# Side-chain substitutions in a nanobody against a Mut7-C RNAse domain-containing protein

The target is a Mut7-C RNAse domain-containing protein from an unclassified Hydrogenophaga.

Target sequence: MNATPESTAPTEPSPLCEPCQGIQRNWRGAPGHPELQQGKHRKELRGEVQVTITGYFCDRCGAHWHYTNDKTNQRAGWSLAPK

Starting nanobody, numbered sequentially along the chain: DVQLQASGGGSVQAGGSLRLSCVASQNIDDFASMGWYRQVPGSQRERVALIKGDRATYAGSVEGRFTISRDNAKNSIYLQMNNLKPEDSAVYYCRAIGFDEYWGQGTQVTVSS

Here is the predicted structure of the unmutated complex.
Amino acid sequence: MNATPESTAPTEPSPLCEPCQGIQRNWRGAPGHPELQQGKHRKELRGEVQVTITGYFCDRCGAHWHYTNDKTNQRAGWSLAPK
Amino acid sequence: DVQLQASGGGSVQAGGSLRLSCVASQNIDDFASMGWYRQVPGSQRERVALIKGDRATYAGSVEGRFTISRDNAKNSIYLQMNNLKPEDSAVYYCRAIGFDEYWGQGTQVTVSS
């Protein structure tokens, strides 16, 4: 569809691709998408609970995601990695 | 911090071969994967080859012509590029994926007809 002219400026962060936009954030068990490349994990203490955080990198848009596996927190799961 | 140093680019005639090298500043077993990407000016980077442990995968446009390999003793991966075509001309980058991602500086490959 050729509805709008190019609107992105070169200095702004690239927008997420459609598959990344579809990721449900902060919901444990939500799926990622097939073009995420799985990286290594780290363990982190949050209070008295040890959680696992895994890095993921989208080959399409370059987004850097974390997946937090915290079985005590339904609001864990996918988040964009801090800059 | 992790550093990746890519080298081995150059100019060749179509049908020729080149071998790219990428040396990491740490043991490459510490990464989940490493790979080669390429970029032509004005286009997005594209994945050319990926290696995870002993398994290699390739973009369809290079399958059968390019081979990725690793040498853990030298903390290196390689890309053997055979039967090169003008459309293979690009800057080639190595990438390593751990908890974070790391990119090398790139090495220019130019294939003339």

All structures here are computed, and every statement about binding comes from assessing those predicted interfaces rather than from measurement.

## CDR3 and the neighbouring loops

The first candidate carries D29L in CDR1 with I97N and D100V in CDR3. In the starting design, I97 rests against target Q37 and F57, while D29 only grazes target K40 and D100 grazes target F57 and H64. The candidate is predicted to bind much worse, and no reliable complex emerges. A polar asparagine may be a poor partner for the F57 ring, although the other substitutions could contribute. The starting design remains the parent sequence, on which the next candidate is built.

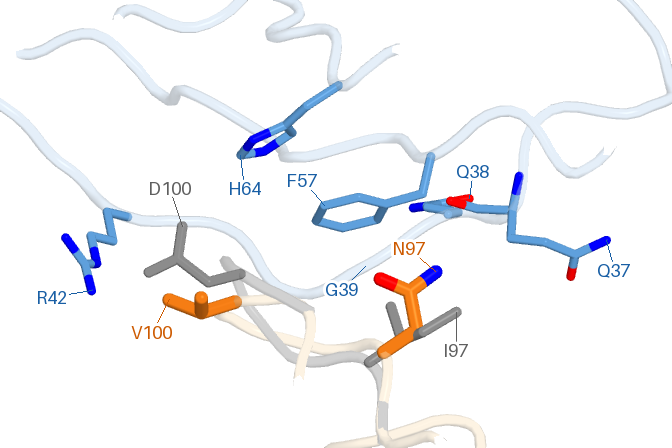
I97N and D100V laid onto the parent's pose near target Q37, F57 and H64, with old side chains gray, new ones orange and target residues blue. Only one of the repeated predictions is pictured each time, with dashes for its possible hydrogen bonds; the text goes by what most predictions agree on, which may be fewer bonds.

R95E and G98R both fall in CDR3, where R95 forms a salt bridge with target D59 and G98 makes a backbone-to-backbone hydrogen bond with target K40. The pair is predicted to bind far more weakly, with no dependable placement on the target. Glutamate would bring like charges together at D59, and arginine may crowd the close backbone approach to K40.

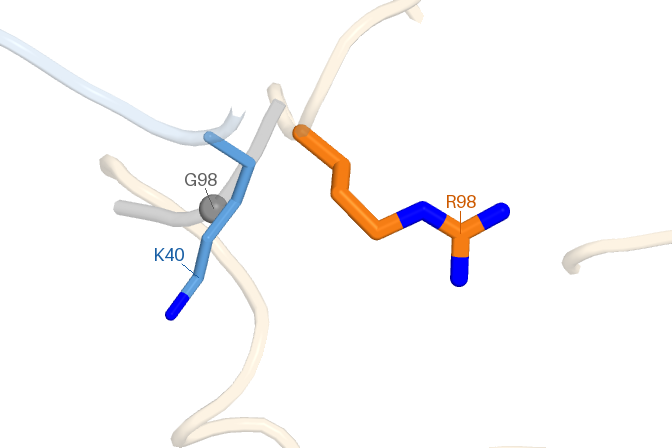
G98R beside target K40.

Another candidate combines I97L, F99Q and D100H. Between the contacts of I97 and the marginal ones of D100, the binder's F99 lies against target H41, R42, I53, T54 and H66. Predicted binding is much worse, and the binder's position is uncertain. Since leucine preserves the character of isoleucine, loss of the broad aromatic contact at 99 is the likelier cause.

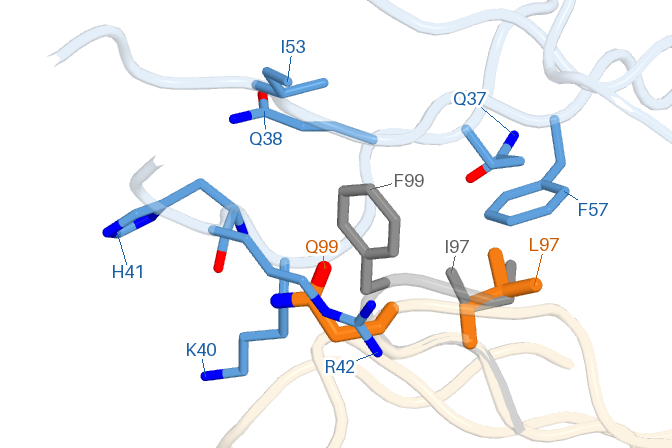
F99Q and I97L laid onto the parent's pose, with target Q37, H41, R42, I53 and F57.

K52H alters a CDR2 residue that brushes target Q37, R95K the partner of target D59, and E101F a CDR3 residue lying against target F57. This candidate is predicted to bind worse. H52 makes no consistent contact, K95 meets F57 instead of pairing with D59, and F101 lies against target H64, while binder L50 settles against Q37. These new contacts apparently fail to repay those lost, and the parent sequence is unchanged.

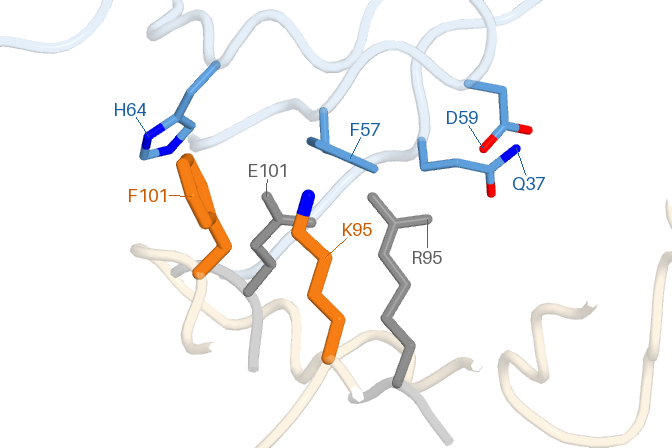
E101F and R95K with target Q37, F57, D59 and H64.

In CDR1, A32 sits against target G39 and K40. A32P is tested with E101D, which shortens the side chain touching target F57, and the result is predicted to bind much more weakly. P32 keeps both of alanine's contacts, but D101 leaves F57 and only skims target H64. The lost F57 contact may matter, as may proline's restriction of the CDR1 backbone.

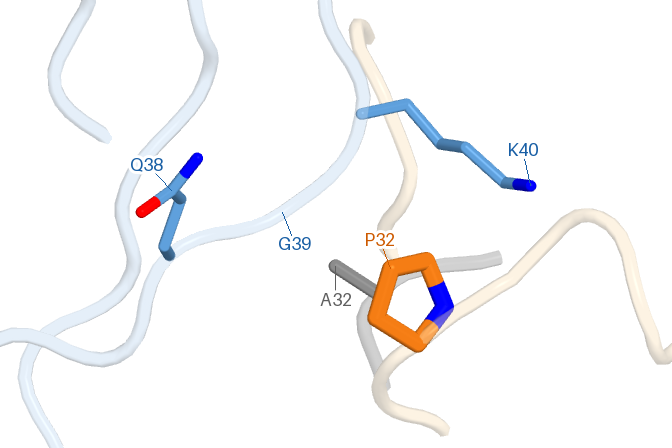
A32P near target Q38, G39 and K40, with the old binder laid onto the new pose.

## Binder position 99 and the target strands

Still on the starting sequence, L50R changes a CDR2 residue at the edge of target Q37, and F99M changes the ring lying across target H41, R42, I53, T54 and H66. The candidate is predicted to bind far worse and yields no trustworthy complex. Methionine is hydrophobic but lacks a flat face, which this patch may require; the arginine's share is unknown.

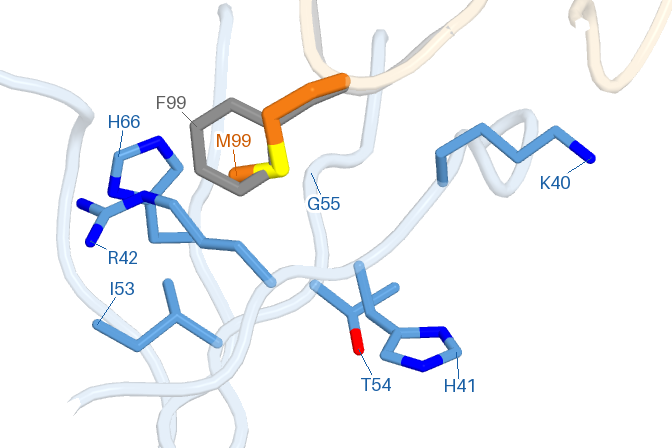
F99M with target H41, R42, I53, T54 and H66.

F99M appears again with F31L and D100Y, whose original residues lightly touch target K40 and target F57 and H64, respectively. Here too the prediction is for much weaker binding. M99 contacts target K40 instead of the phenylalanine's patch, L31 and Y100 remain peripheral, and binder Y37 gains contact with target D59. The vacated patch suggests that hydrophobicity alone is insufficient at 99.

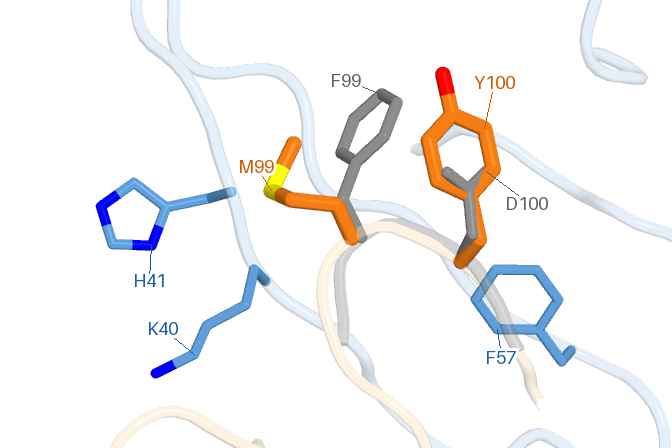
F99M and D100Y near target K40, H41 and F57, with the old binder laid onto the new pose.

D30S replaces a CDR1 residue that grazes target K40, while F99Y adds a hydroxyl to the ring on the H41 patch. Together they are predicted to bind worse. S30 gains a backbone hydrogen bond to K40 and binder Y37 leans on target D59, but binder A32 loses K40, and Y99 reaches only K40 and H41. The hydroxyl may make the ring harder to seat.

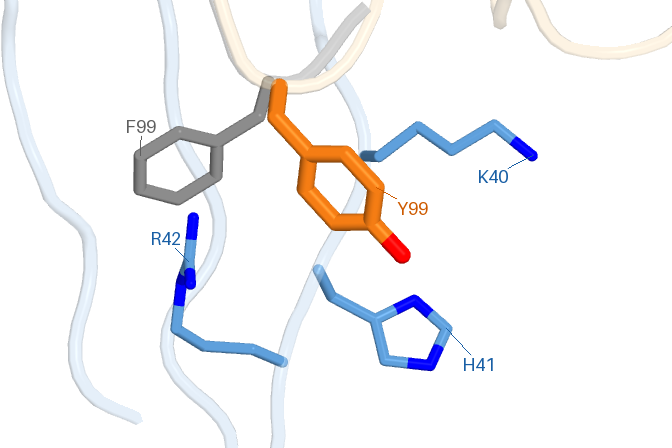
F99Y near target K40, H41 and R42, with the old binder laid onto the new pose.

A32Q enlarges the residue against target G39 and K40, and F99T shrinks the one spanning target H41 to H66. Their combination is predicted to bind much worse. Q32 retains only G39 and T99 touches only K40, although binder Y37 again meets target D59. Threonine is probably too short to cover the patch, and glutamine may be too long for its place.

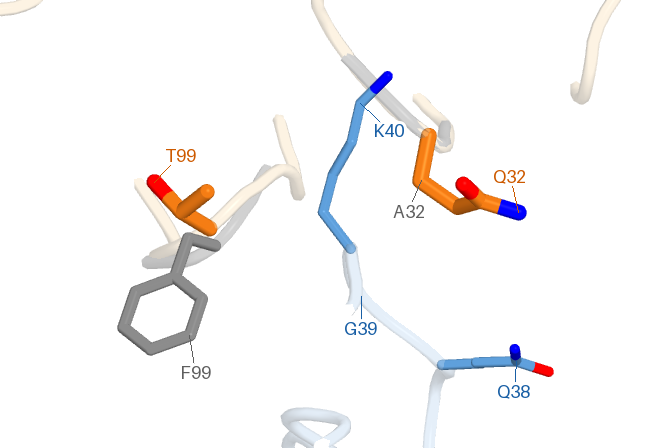
F99T and A32Q near target Q38, G39 and K40, with the old binder laid onto the new pose.

## The surface around target Q37 and F57

R95M removes the charge that pairs with target D59, and I97L moves the branch point of the side chain against target Q37 and F57. This candidate is predicted to bind more tightly and becomes the parent sequence. M95 lies against F57, and L97 adds target G39 to its contacts. Binder S33 and Y37 both gain hydrogen bonds to Q37, and Y37 also meets F57. Nonpolar cover for F57 and polar partners for Q37 seem to outweigh the salt bridge, though neither substitution can be credited alone.

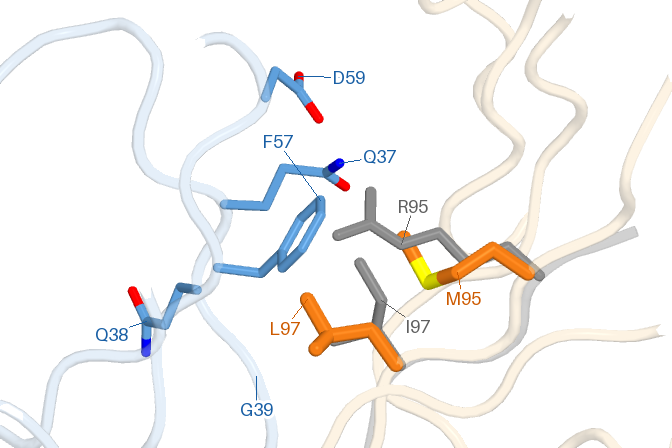
I97L and R95M with target Q37, G39, F57 and D59.

In this parent, E101 contacts target F57 and H64, hydrogen-bonds to H64 and forms a salt bridge with target K83. E101P is paired with D30T, at the fringe of target K40, and the candidate is predicted to bind about as well as its parent. T30 stays marginal, while P101 keeps F57 and H64 without the polar bonds, and binder Q44 loses a hydrogen bond to the backbone of target R60. The polar bonds at 101 thus appear dispensable. Neither substitution is carried forward from this candidate.

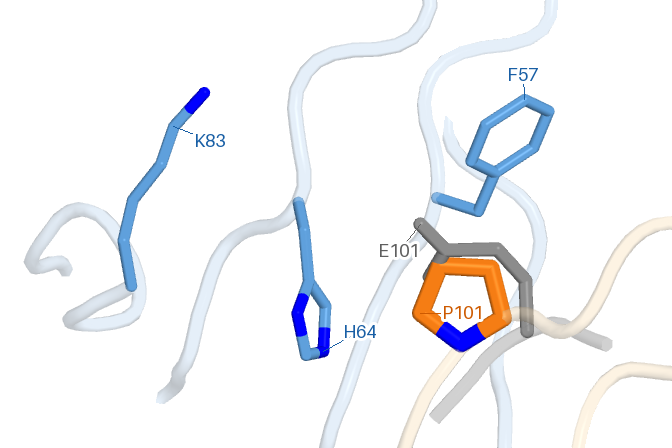
E101P with target F57, H64 and K83.

The same E101P is next combined with R55G, at a CDR2 position with no regular target contact, and D100R, at a position that skims target H64. The three are predicted to bind better, and all enter the parent sequence. Binder G55 stays clear of the target, R100 still only skims H64, and P101 rests on F57 and H64. The contacts do not explain the gain; altered loop conformation or charge is one possibility.

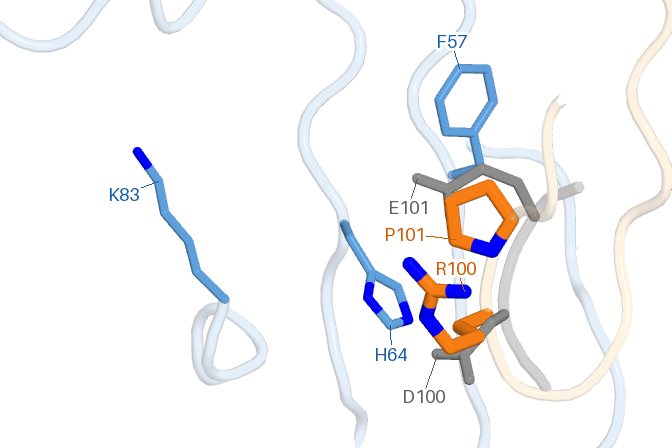
E101P and D100R with target F57, H64 and K83.

S33T adds a methyl to the CDR1 residue hydrogen-bonded to target Q37, and M95Y introduces a ring where methionine meets target F57. Tighter binding is predicted, making this the new parent sequence. T33 only brushes target Q37 and Q38, but Y95 contacts both F57 and Q37 and hydrogen-bonds to the latter. Binder Y37 trades its contact with F57 for one with target D59, and binder L50 withdraws from Q37. Tyrosine plausibly suits this spot by serving an aromatic and a polar neighbour at once, although its effect is not isolated.

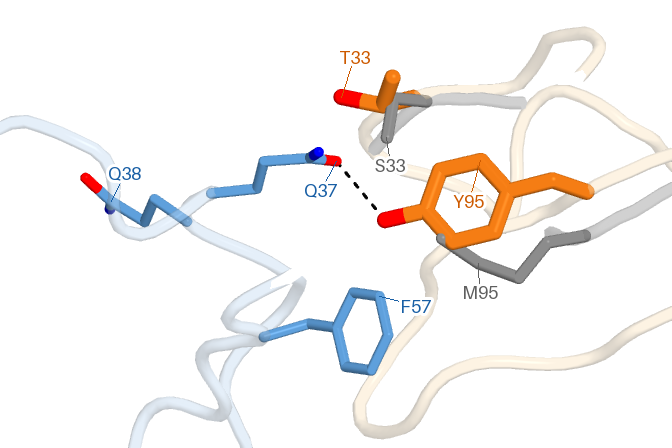
M95Y and S33T with target Q37, Q38 and F57.

## The CDR3 and CDR1 contacts

F99 now lies against target H41, R42, I53, T54, G55 and H66 and makes a backbone hydrogen bond to target H64, which R100 grazes. With F99Y and R100I, the binder is predicted to bind more weakly. Y99 keeps most of the patch and hydrogen-bonds to H66, but loses T54 and the bond to H64, while I100 has no lasting contact. The hydroxyl may displace the ring, or the arginine may have helped indirectly. The parent sequence is retained.

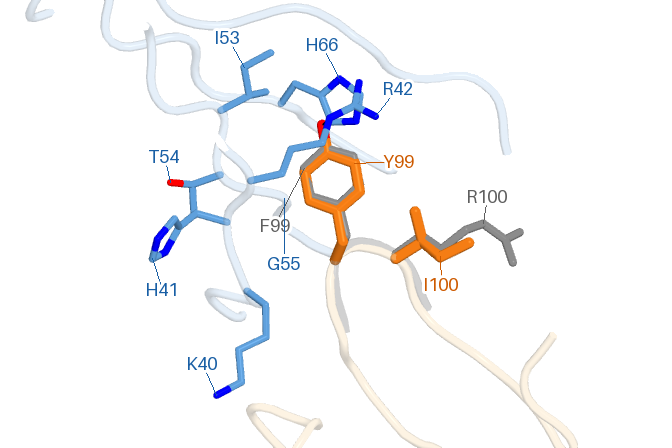
F99Y and R100I with target H41, R42, I53, T54, G55 and H66.

A32I adds bulk against target G39 and K40, and P101G removes the ring resting on target F57 and H64. The candidate is predicted to bind far worse, and the binder shifts on the target. I32 keeps only G39, G101 scarcely reaches H64, and binder Y37 and Y95 lose their hydrogen bonds to target Q37. New contacts, from binder D30 to target K40, Y95 to target H64 and binder Q39 to target P10, do not compensate. Crowding at 32 and a looser CDR3 could each drive the shift.

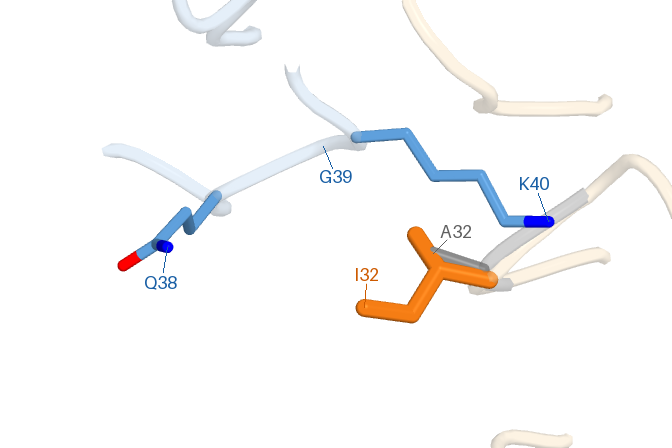
A32I near target Q38, G39 and K40, with the old binder laid onto the new pose.

Y95G removes the side chain engaging target Q37 and F57, and is accompanied by F99Y on the H41 patch. Predicted binding is much weaker, with no credible docking arrangement. Because the other F99Y candidates lose less, the missing side chain at 95 probably adds substantially to the damage.

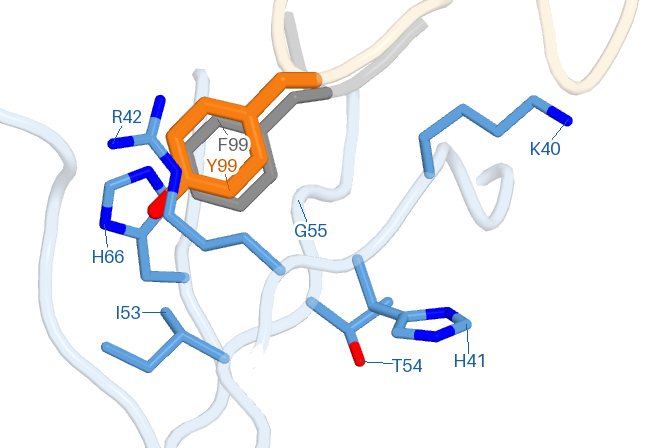
F99Y with target H41, R42, I53, T54 and H66.

Y95N and F99H place smaller, polar residues at those same sites, against target Q37 and F57 and on the H41 patch. This candidate is predicted to bind much worse, and its placement is unresolved. Both side chains can form hydrogen bonds, but neither is likely to supply the nonpolar surface of the ring it replaces.

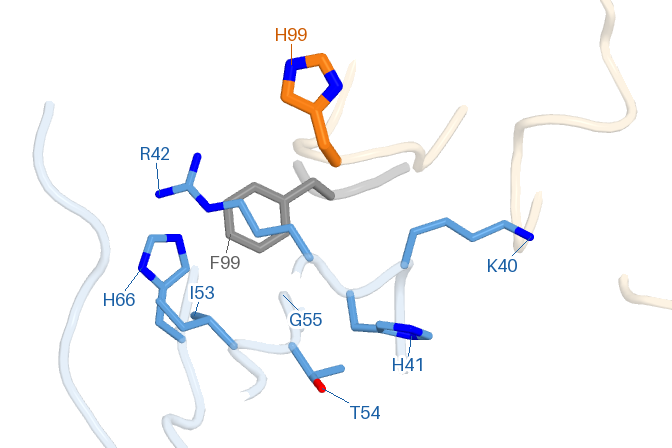
F99H laid onto the parent's pose, with target H41, R42, I53, T54 and H66.

F31D changes a residue at the margin of target K40, Y95M returns methionine to the site by target Q37 and F57, and F99S strips the ring from the H41 patch. The set is predicted to bind far more weakly, again without a reliable complex. Earlier parents accommodate M95, so F99S is the stronger suspect, possibly aided by F31D.

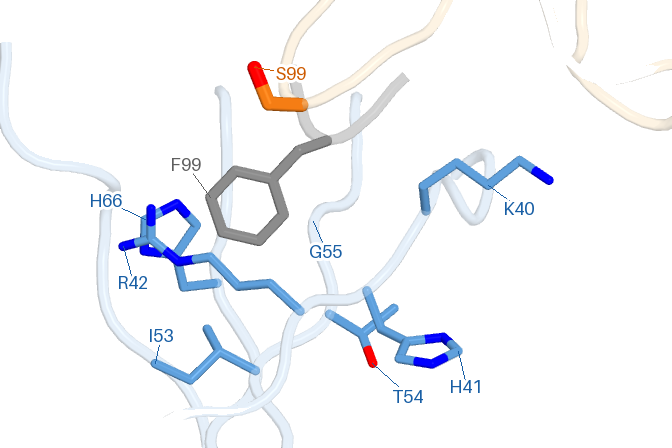
F99S laid onto the parent's pose, with target H41, R42, I53, T54 and H66.

## The interface as a whole

The best design is the parent sequence established by S33T and M95Y. It differs from the start by S33T, R55G, R95Y, I97L, D100R and E101P, has a confidently modelled interface, and is predicted to bind much more tightly.

Final sequence: DVQLQASGGGSVQAGGSLRLSCVASQNIDDFATMGWYRQVPGSQRERVALIKGDGATYAGSVEGRFTISRDNAKNSIYLQMNNLKPEDSAVYYCYALGFRPYWGQGTQVTVSS

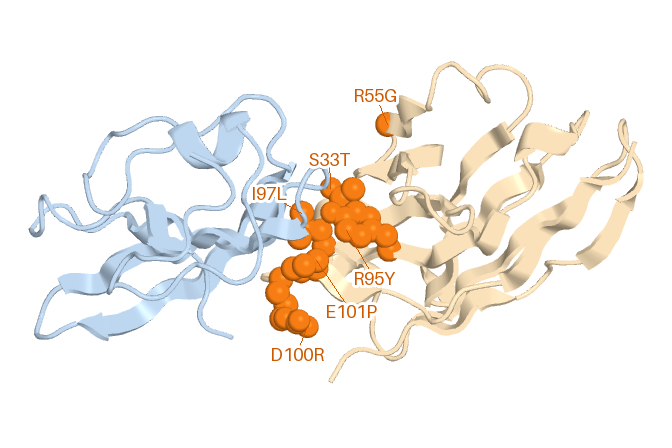
The final complex, with the target pale blue, the binder pale orange and the side chains that differ from the start as orange spheres.

The predictions favor a binder that covers the target's strands with CDR3. Phenylalanine is preferred at binder position 99, against target H41, R42, I53, T54, G55 and H66. Every candidate replacing it is predicted to bind worse, even with tyrosine, although each also carries other substitutions. Target F57 is best surrounded by nonpolar surface, supplied by binder Y95, L97, P101 and the framework residue W103. Target Q37 takes hydrogen bonds from binder Y95 and Y37, while target D59 pairs with the framework's Y37 and R47, so position 95 need not be charged.

Near target G39 and K40, the predictions favor small residues: alanine at binder position 32, and glycine at 98, whose backbone bonds to K40. They argue against bulk at these positions, against glutamate, lysine, asparagine or glycine at 95, and against asparagine at 97. Added hydrogen bonds do not appear to make up for lost coverage of F57 or of the patch beneath F99.